Side-chain changes in a minibinder against a DUF4232 protein

The target is a DUF4232 domain-containing protein from Burkholderiaceae.

Target sequence: MLKTITKTMGVLLCAALSTHAASARAQAVPCEPGQLALSLDDGGGDFNGMSHGGTYVVLRNRGRSRCQIPARPDLAFLDANEQTLQASLQATPGMHPGPVLLPVVIPPHASVRASLRWVTGEVFDDSQCIDASALRVGIGQGALTAPLQAHLCGARAQGPQYQFVPFQPKRPPTN

Starting minibinder: NESLFDFFEALVYNYPEFAKLLKRFMAASRSGGSSSSERRRLLEEMRDFARKHGWEEAFDEVEQ

Folding the sequences together gives this model.
């Protein structure tokens, strides 16, 4: 291992210095759906609220090679018959999303997560609601699907909406 | 180990400051053997870096 790492790291070090100058060079091959595992995580109640629901969306690289995903992949809410429900992305308040989101590179065996939030209460004039049974996440030329029981609401003009905090590596606790 | 290589490249991409730590590890690894305690210490620093970013388990998996 050390001898192999030494030879490989010499080449890697040169590539790493180049990527500091122009982040686009450091991009990896796009992840294939079969390389990832999708899971949803309620965070032990992080999303509990009277009029809102949510979940963490977690992707784990099951493979032996790094790969990349868009920070904001295509999402679809599905009904019990796997038919796409109408729901649209609402812009997240504040600095998310920025004007350009770089791809996220997932190391082998590592996970990245995003968060998904929606209004579940009928708090709009003339509320429009859907009941989802699954979430589909677009990956590469395919998708991954996970069970999700969600009641999403929105105003009649726009229909149900959701907020999405893009994928990023797990953040450590501050010390 | 190609998985370890890919792990390190992903860290450099996501966290450019990791490149300095990796450079020191490579230098210690190239010294021809008597630097085993330094290589081990730097590897632990790299593991701690991964832990701070939630990736210690992945690091341990690829190190095997």
């Amino acid at each position: 291992m050390l001898k192999t790492i030494t030879k490989t790291m010499g080449v890697l070090l040169c590539a790493a210095l180049s990527t500091h100058a122009a982040s686009a060079r450091a991009q990896a091959v796009p992840c294939e759906p079969g390389q990832l595992a999708l899971s949803l995580d309620d965070g032990g109640g992080d999303f509990n609220g009277m009029s809102h629901g949510g979940t963490y969306v977690v992707l784990r690289n099951r493979g032996r090679s790094r790969c990349q995903i868009p920070a904001r992949p295509d999402l679809a809410f599905l009904d019990a018959n796997e038919q796409t429900l109408q729901a649209s992305l609402q812009a997240t308040p504040g600095m998310h999303p920025g004007p350009v989101l770089l791809p996220v590179v997932i190391p082998p065996h590592a996970s990245v997560r995003a968060s998904l939030r929606w209004v579940t209460g009928e708090v709009f004039d003339d509320s429009q609601c859907i009941d989802a049974s699954a979430l589909r996440v677009g990956i590469g030329q395919g998708a991954l699907t996970a069970p999700l029981q969600a009641h999403l609401c929105g105003a009649r003009a726009q229909g149900p909406q959701y907020q999405f905090v893009p994928f990023q590596p797990k953040r450590p606790p501050t010390n | 180990n190609e998985s370890l290589f890919d792990f390190f490249e992903a860290l450099v991409y996501n966290y450019p400051e990791f490149a300095k730590l990796l450079k020191r590890f490579m230098a210690a690894s190239r010294s021809g053997g008597s630097s085993s305690s330094e290589r081990r210490r730097l590897l632990e620093e790299m593991r701690d870096f991964a832990r701070k970013h939630g990736w210690e388990e992945a690091f341990d998996e690829v190190e095997q």

Every structure and every shift in binding described here is a computed prediction, and none has been measured.

Here is the call for F7M/F8W: predicted binding is far down from the starting design. In the binder's first helix, Phe7 rests against target Pro107 and Pro108, and Phe8 against target Met9. The variant cannot be placed reliably on the target. Methionine may be a poor substitute for a flat ring against the prolines, or tryptophan may be too bulky, but the pair cannot separate these explanations. The starting design remains the incumbent.

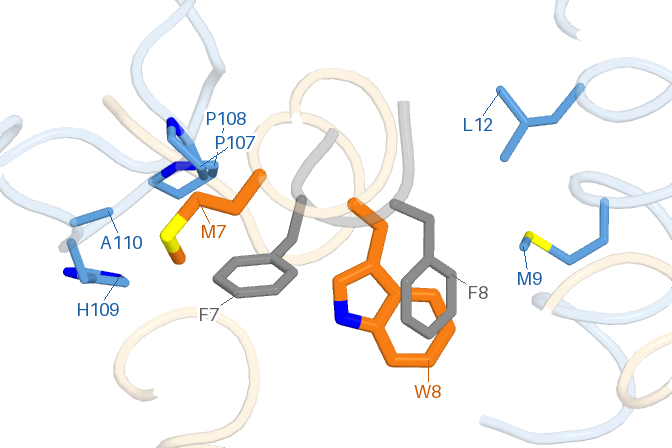
F7M/F8W laid onto the incumbent's pose near target Met9, Pro107 and Pro108, with old side chains gray, new ones orange and target residues blue. Throughout, dashed lines are the polar contacts of just the one model drawn; the discussion ignores those that don't recur across predictions.

My guess from the modelling is that R30K/E63D leaves binding about unchanged. Binder Arg30, in the second helix, only grazes target Thr6, and binder Glu63, in the fourth, only grazes target Met1. Both replacements keep their charge and find no consistent partner, while binder Ser3 loses its packing against target Arg64. These peripheral contacts seem to matter little, and the incumbent stays.

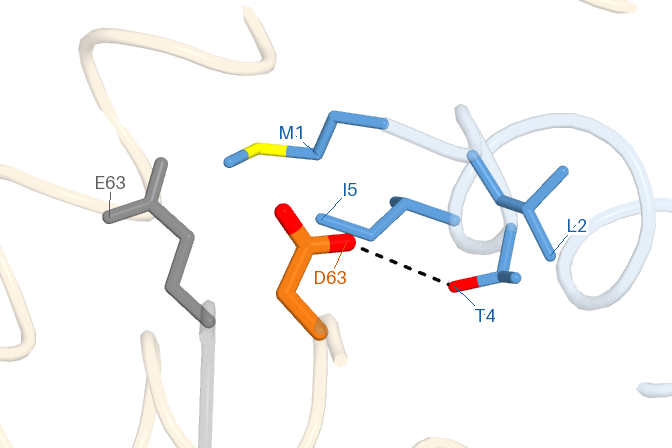
E63D beside target Met1, Leu2, Thr4 and Ile5.

In the H53Y variant, the predicted bond with the target is stronger than in the incumbent. His53, in the binder's third helix, just brushes target Lys170 and Pro172, whereas tyrosine lies along Lys170, Arg171 and Pro172. The longer aromatic side chain probably covers this target loop better, although the pose also shifts and binder Trp55 loses contact with target Pro169. H53Y is carried forward.

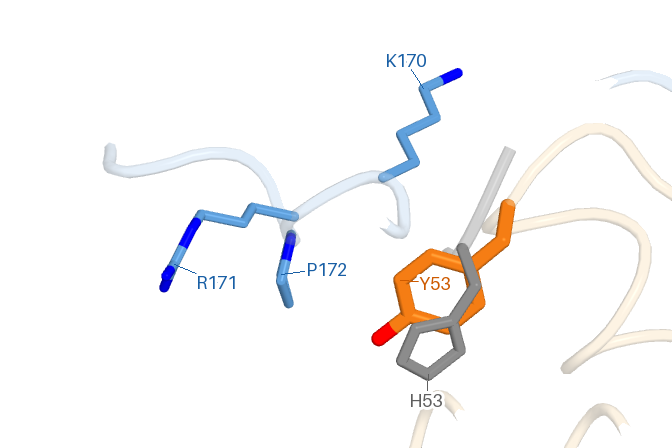
H53Y with target Lys170, Arg171 and Pro172.

Y13D is a predicted gain for binding. Tyr13, in the binder's first helix, hydrogen-bonds to the backbone of target Pro103 and leans on target Val105. Aspartate gives up that hydrogen bond, keeps the valine contact and forms salt bridges with target Arg25 and Arg66. The pose moves, and binder Glu61 picks up a hydrogen bond to target His109. A carboxylate presumably suits these neighbouring positive charges better than a neutral ring does. This variant becomes the incumbent.

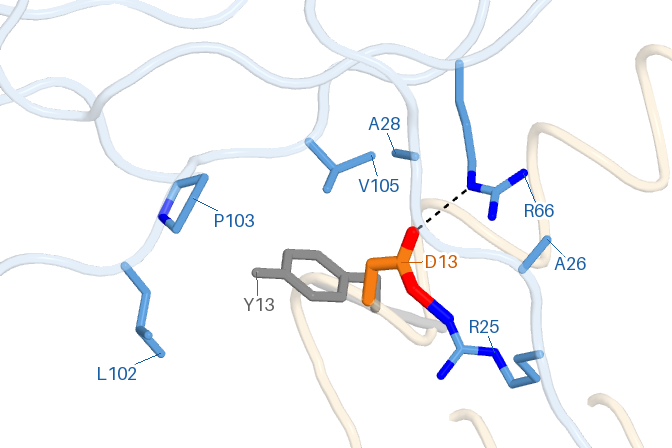
Y13D among target Arg25, Arg66, Pro103 and Val105.

For E61N, the call is that predicted binding is down. Glu61, in the binder's fourth helix, both touches target His109 and hydrogen-bonds to it. The shorter, neutral asparagine still touches the histidine but loses the hydrogen bond, which is the likely cost. The pose shifts and binder Tyr53 gains packing against target Arg171, apparently without making up the difference. Glu61 stays.

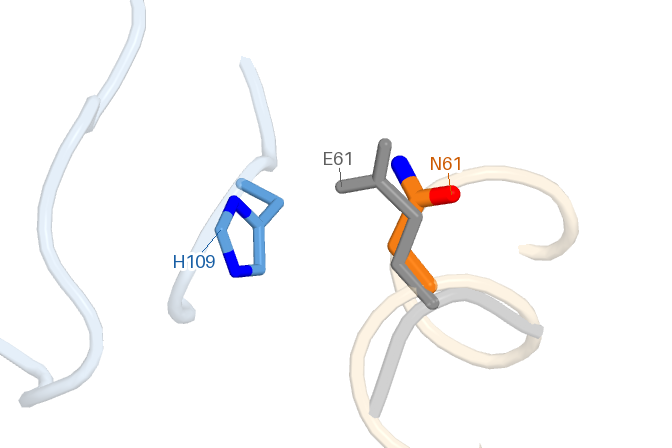
E61N beside target His109, with the old binder laid onto the new pose.

I expect A10L to weaken binding severely. Ala10 sits in the binder's first helix, directly against target Arg66 and Pro107. With leucine there, no dependable arrangement of the complex emerges. My reading is that the helix approaches the target closely enough to leave room for a methyl group and little more, so a larger side chain would push the surfaces apart. The change is dropped.

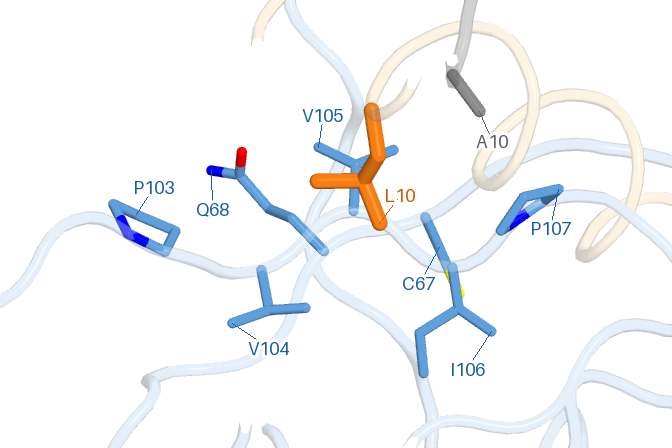
A10L laid onto the incumbent's pose, near target Val105, Ile106 and Pro107.

In the D6E variant, the modelled hold on the target is stronger than the incumbent's. Asp6, in the binder's first helix, contacts target Ser65 and Pro108, hydrogen-bonds to the backbone of target Arg66 and forms a salt bridge with its side chain. Glutamate does all the same things, so the contacts alone do not explain the gain. Its extra methylene may let the carboxylate reach those partners with less strain. D6E joins the incumbent.

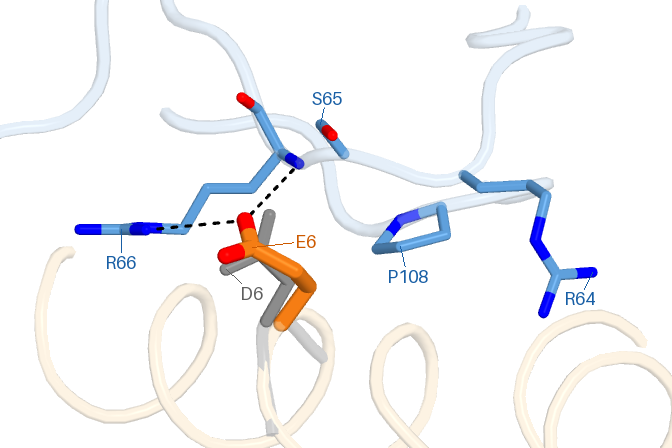
D6E with target Arg64, Ser65, Arg66 and Pro108.

N1Y is a large loss for predicted binding. Asn1, at the binder's amino terminus, makes only glancing contact with target Arg64, yet the tyrosine variant has no trustworthy placement on the target. So faint a contact does not account for so large an effect. Asn1 is retained.

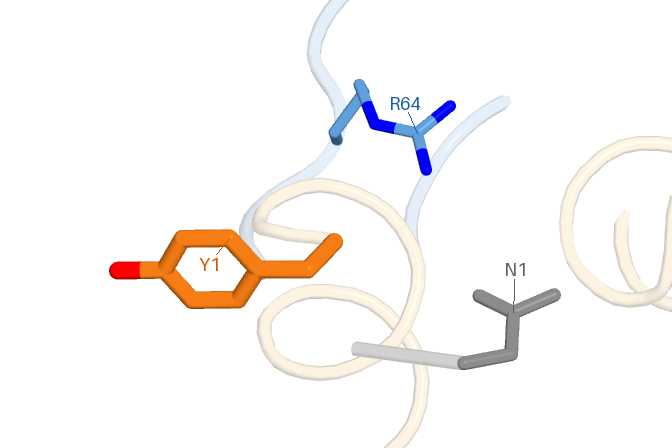
N1Y laid onto the incumbent's pose, next to target Arg64.

The call for V12A/Y53H is that computed binding is up. In the binder's first helix, Val12 presses against target Arg25, which alanine hardly reaches. Binder Tyr53 by now only skims target Lys170 and Arg171, and the restored histidine settles on target Pro172. Binder Trp55 gains contact with target Val112 and Lys170 but loses its hydrogen bond to the backbone of target Ser111, and binder Ser3 gives up its packing and backbone hydrogen bond at target Arg64. Smaller side chains may let the tryptophan seat better, but neither change can be credited alone. Both are carried forward.

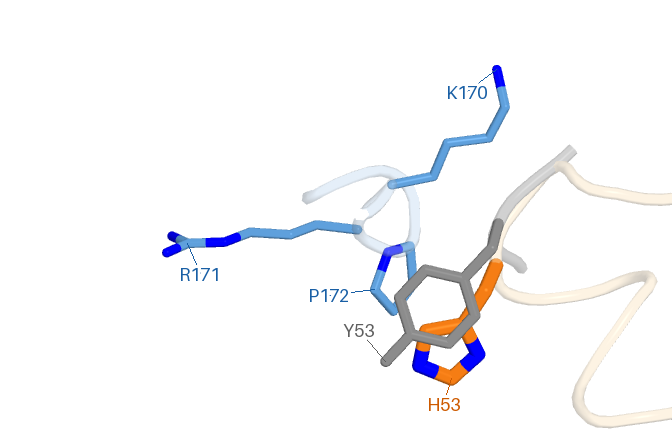
Y53H near target Lys170, Arg171 and Pro172, with the old binder laid onto the new pose.

My expectation is that E9L leaves binding about where it is. Glu9, in the binder's first helix, forms a salt bridge with target Arg25 and lies against target Arg66. Leucine keeps only the Arg66 contact, and binder Asp13 also loses its bridge to Arg25. That this costs so little suggests that pairing with Arg25 is dispensable, as exposed salt bridges often are. The incumbent stands.

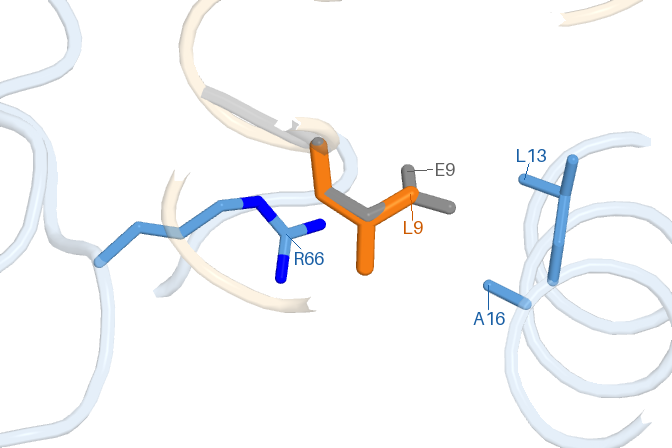
E9L with target Leu13, Ala16 and Arg66, the old binder laid onto the new pose.

In the E9Q variant, binding is predicted to be about as strong as in the incumbent. Glutamine has glutamate's shape without its charge, and it stays against target Arg66. The bridges from binder positions 9 and 13 to target Arg25 disappear again, while the backbone of binder Gly54 gains a hydrogen bond to target Lys170. Position 9 thus appears to accept an acid, an amide or a hydrocarbon equally well. Glu9 remains.

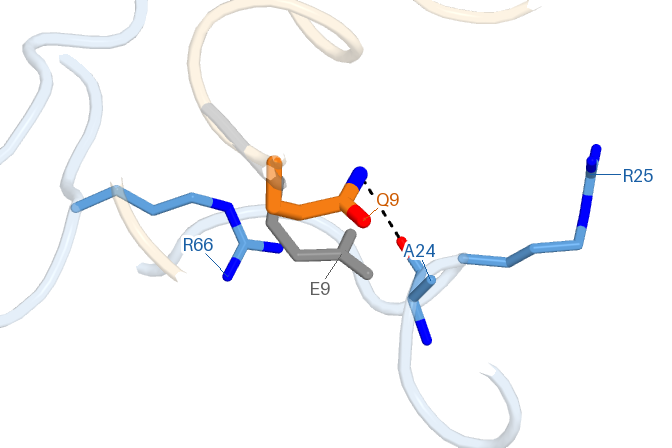
E9Q beside target Ala24, Arg25 and Arg66.

W55L is a heavy loss for modelled binding. Trp55, in the binder's fourth helix, spans target Pro107, Ala110, Val112 and Lys170, touching segments that lie far apart in sequence. The leucine variant yields no convincing complex. Leucine is hydrophobic too, so the reach and broad face of the indole are probably what matter. Trp55 is kept.

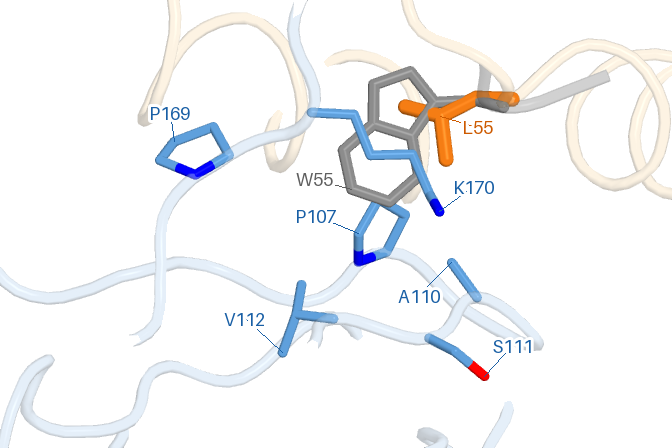
W55L laid onto the incumbent's pose, among target Pro107, Ala110, Val112 and Lys170.

Here is the call for D13Y: predicted binding is sharply down. Tyrosine still meets target Val105, but the salt bridges from binder Asp13 to target Arg25 and Arg66 are gone. Binder Glu9 loses its bridge to Arg25 too, and binder Trp55 trades contact with target Val112 for a hydrogen bond to the backbone of target Ser111. Since the position 9 variants shed the Arg25 bridges harmlessly, I suspect the lost pairing with Arg66, or the bulk of the ring. Asp13 stays.

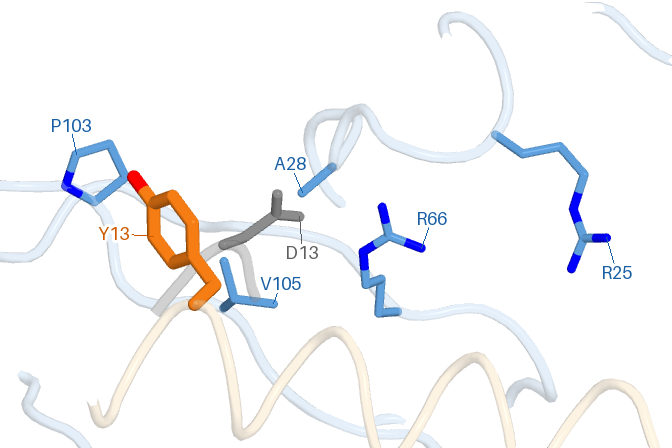
D13Y with target Arg25, Arg66, Pro103 and Val105.

My guess, going by the prediction, is that E6Y/E61Y weakens binding greatly. Binder Glu6 engages both the backbone and the charge of target Arg66, while binder Glu61 now forms a salt bridge with target Arg60 and rests on target His109. The variant's position on the target is too uncertain to read contacts from. Replacing acids with bulky neutral rings beside arginines is a plausible cause, though either change could dominate. Neither is adopted.

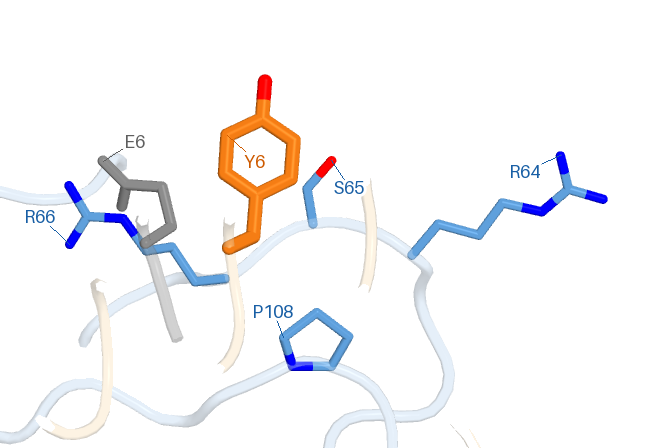
E6Y near target Arg64, Ser65, Arg66 and Pro108.

In the H53L variant, the computed bond with the target is weaker than in the incumbent. Binder His53 sits on target Pro172, whereas leucine merely brushes target Lys170, Arg171 and Pro173. Binder Lys52 slides from Pro172 to Pro173, and binder Tyr15 picks up Pro172. Binder Trp55 loses target Val112 and Lys170 while gaining a hydrogen bond to the backbone of target Ser111. Given the tyrosine results, a flat ring seems to suit this loop better than a branched chain. His53 is retained.

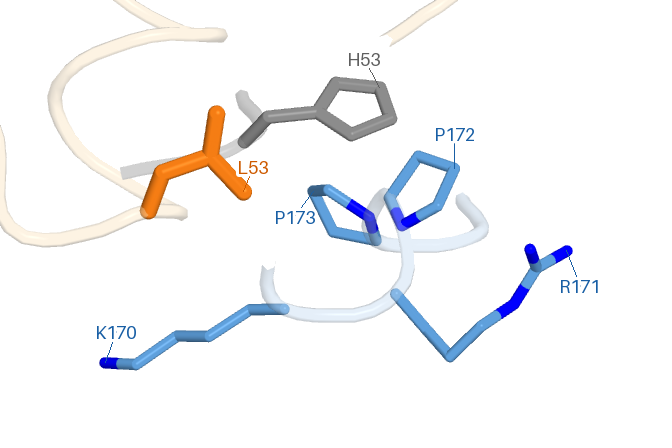
H53L beside target Lys170, Arg171, Pro172 and Pro173.

F25Y is predicted to be roughly binding-neutral. Phe25, in the binder's second helix, contacts Leu13 and Leu17 on a target helix, and tyrosine keeps no lasting contact. The hydroxyl may be unwelcome among leucines, but this packing appears to contribute little. The incumbent is unchanged.

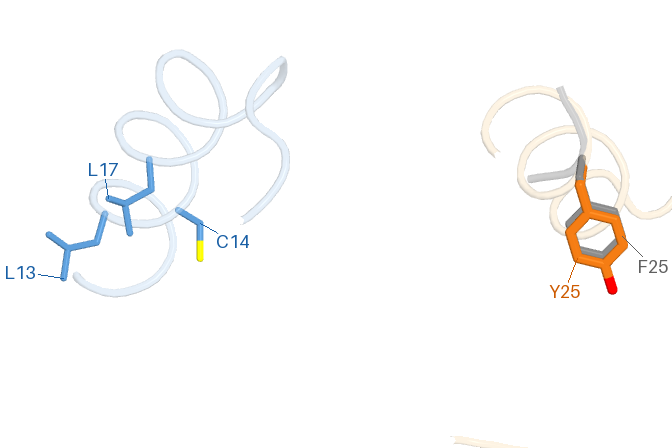
F25Y with target Leu13, Cys14 and Leu17.

For F7I, the call is that modelled binding is down. Isoleucine touches target Pro107 and Pro108, just as binder Phe7 does. Elsewhere, target Lys170 gains a hydrogen bond from the backbone of binder Gly54 and a salt bridge with binder Glu57, while binder Ala58 loses target Ala110. Proline rings stack well on aromatic faces, so isoleucine probably meets the same partners less favorably. Phe7 stays.

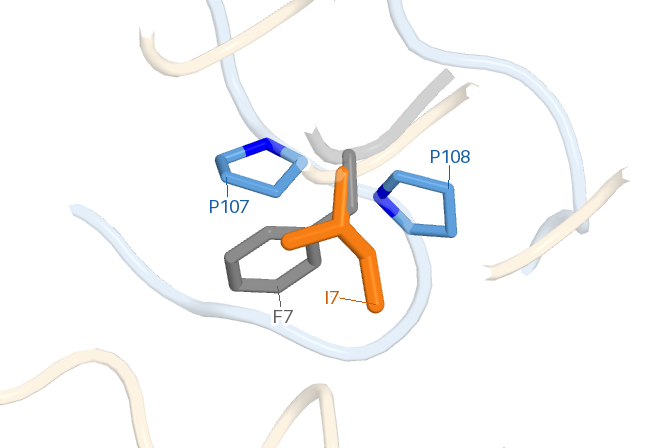
F7I against target Pro107 and Pro108.

The best design overall is the incumbent left by V12A/Y53H. It differs from the start by D6E/V12A/Y13D, with position 53 back at histidine, and its predicted binding is far better than the starting design's.

Final sequence: NESLFEFFEALADNYPEFAKLLKRFMAASRSGGSSSSERRRLLEEMRDFARKHGWEEAFDEVEQ

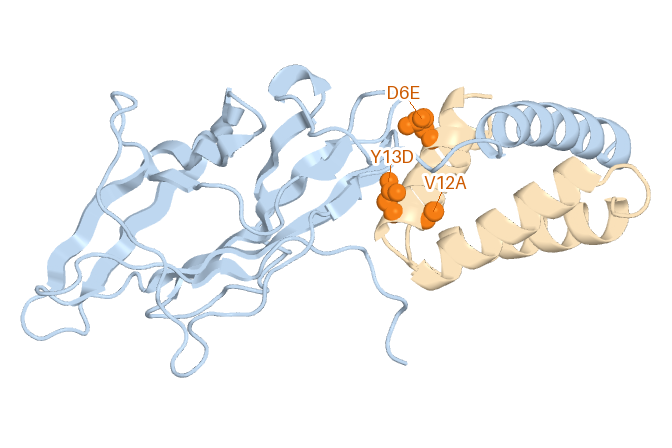
The whole final complex, with the target pale blue, the binder pale orange and the side chains that differ from the start as orange spheres.

The predictions favor a binder that brings acidic side chains to target Arg66, with glutamate at binder position 6 and aspartate at 13. They also prefer glutamate to asparagine at binder position 61, near target Arg60 and His109. Against the target's prolines they favor rings: binder Phe7 on Pro107 and Pro108, binder Trp55 reaching from Pro107 to Val112 and Lys170, and histidine or tyrosine at binder position 53 near Pro172. Binder position 10 does best kept small, and alanine at 12 belongs to the best design, though it is never tested alone.

Binder positions 9, 25, 30 and 63 tolerate the changes tried, and salt bridges to target Arg25 look optional. What the predictions disfavor in the binder is bulk at position 10, tyrosine at 13 or, for unclear reasons, at 1, and aliphatic replacements for the rings at 7, 53 and 55.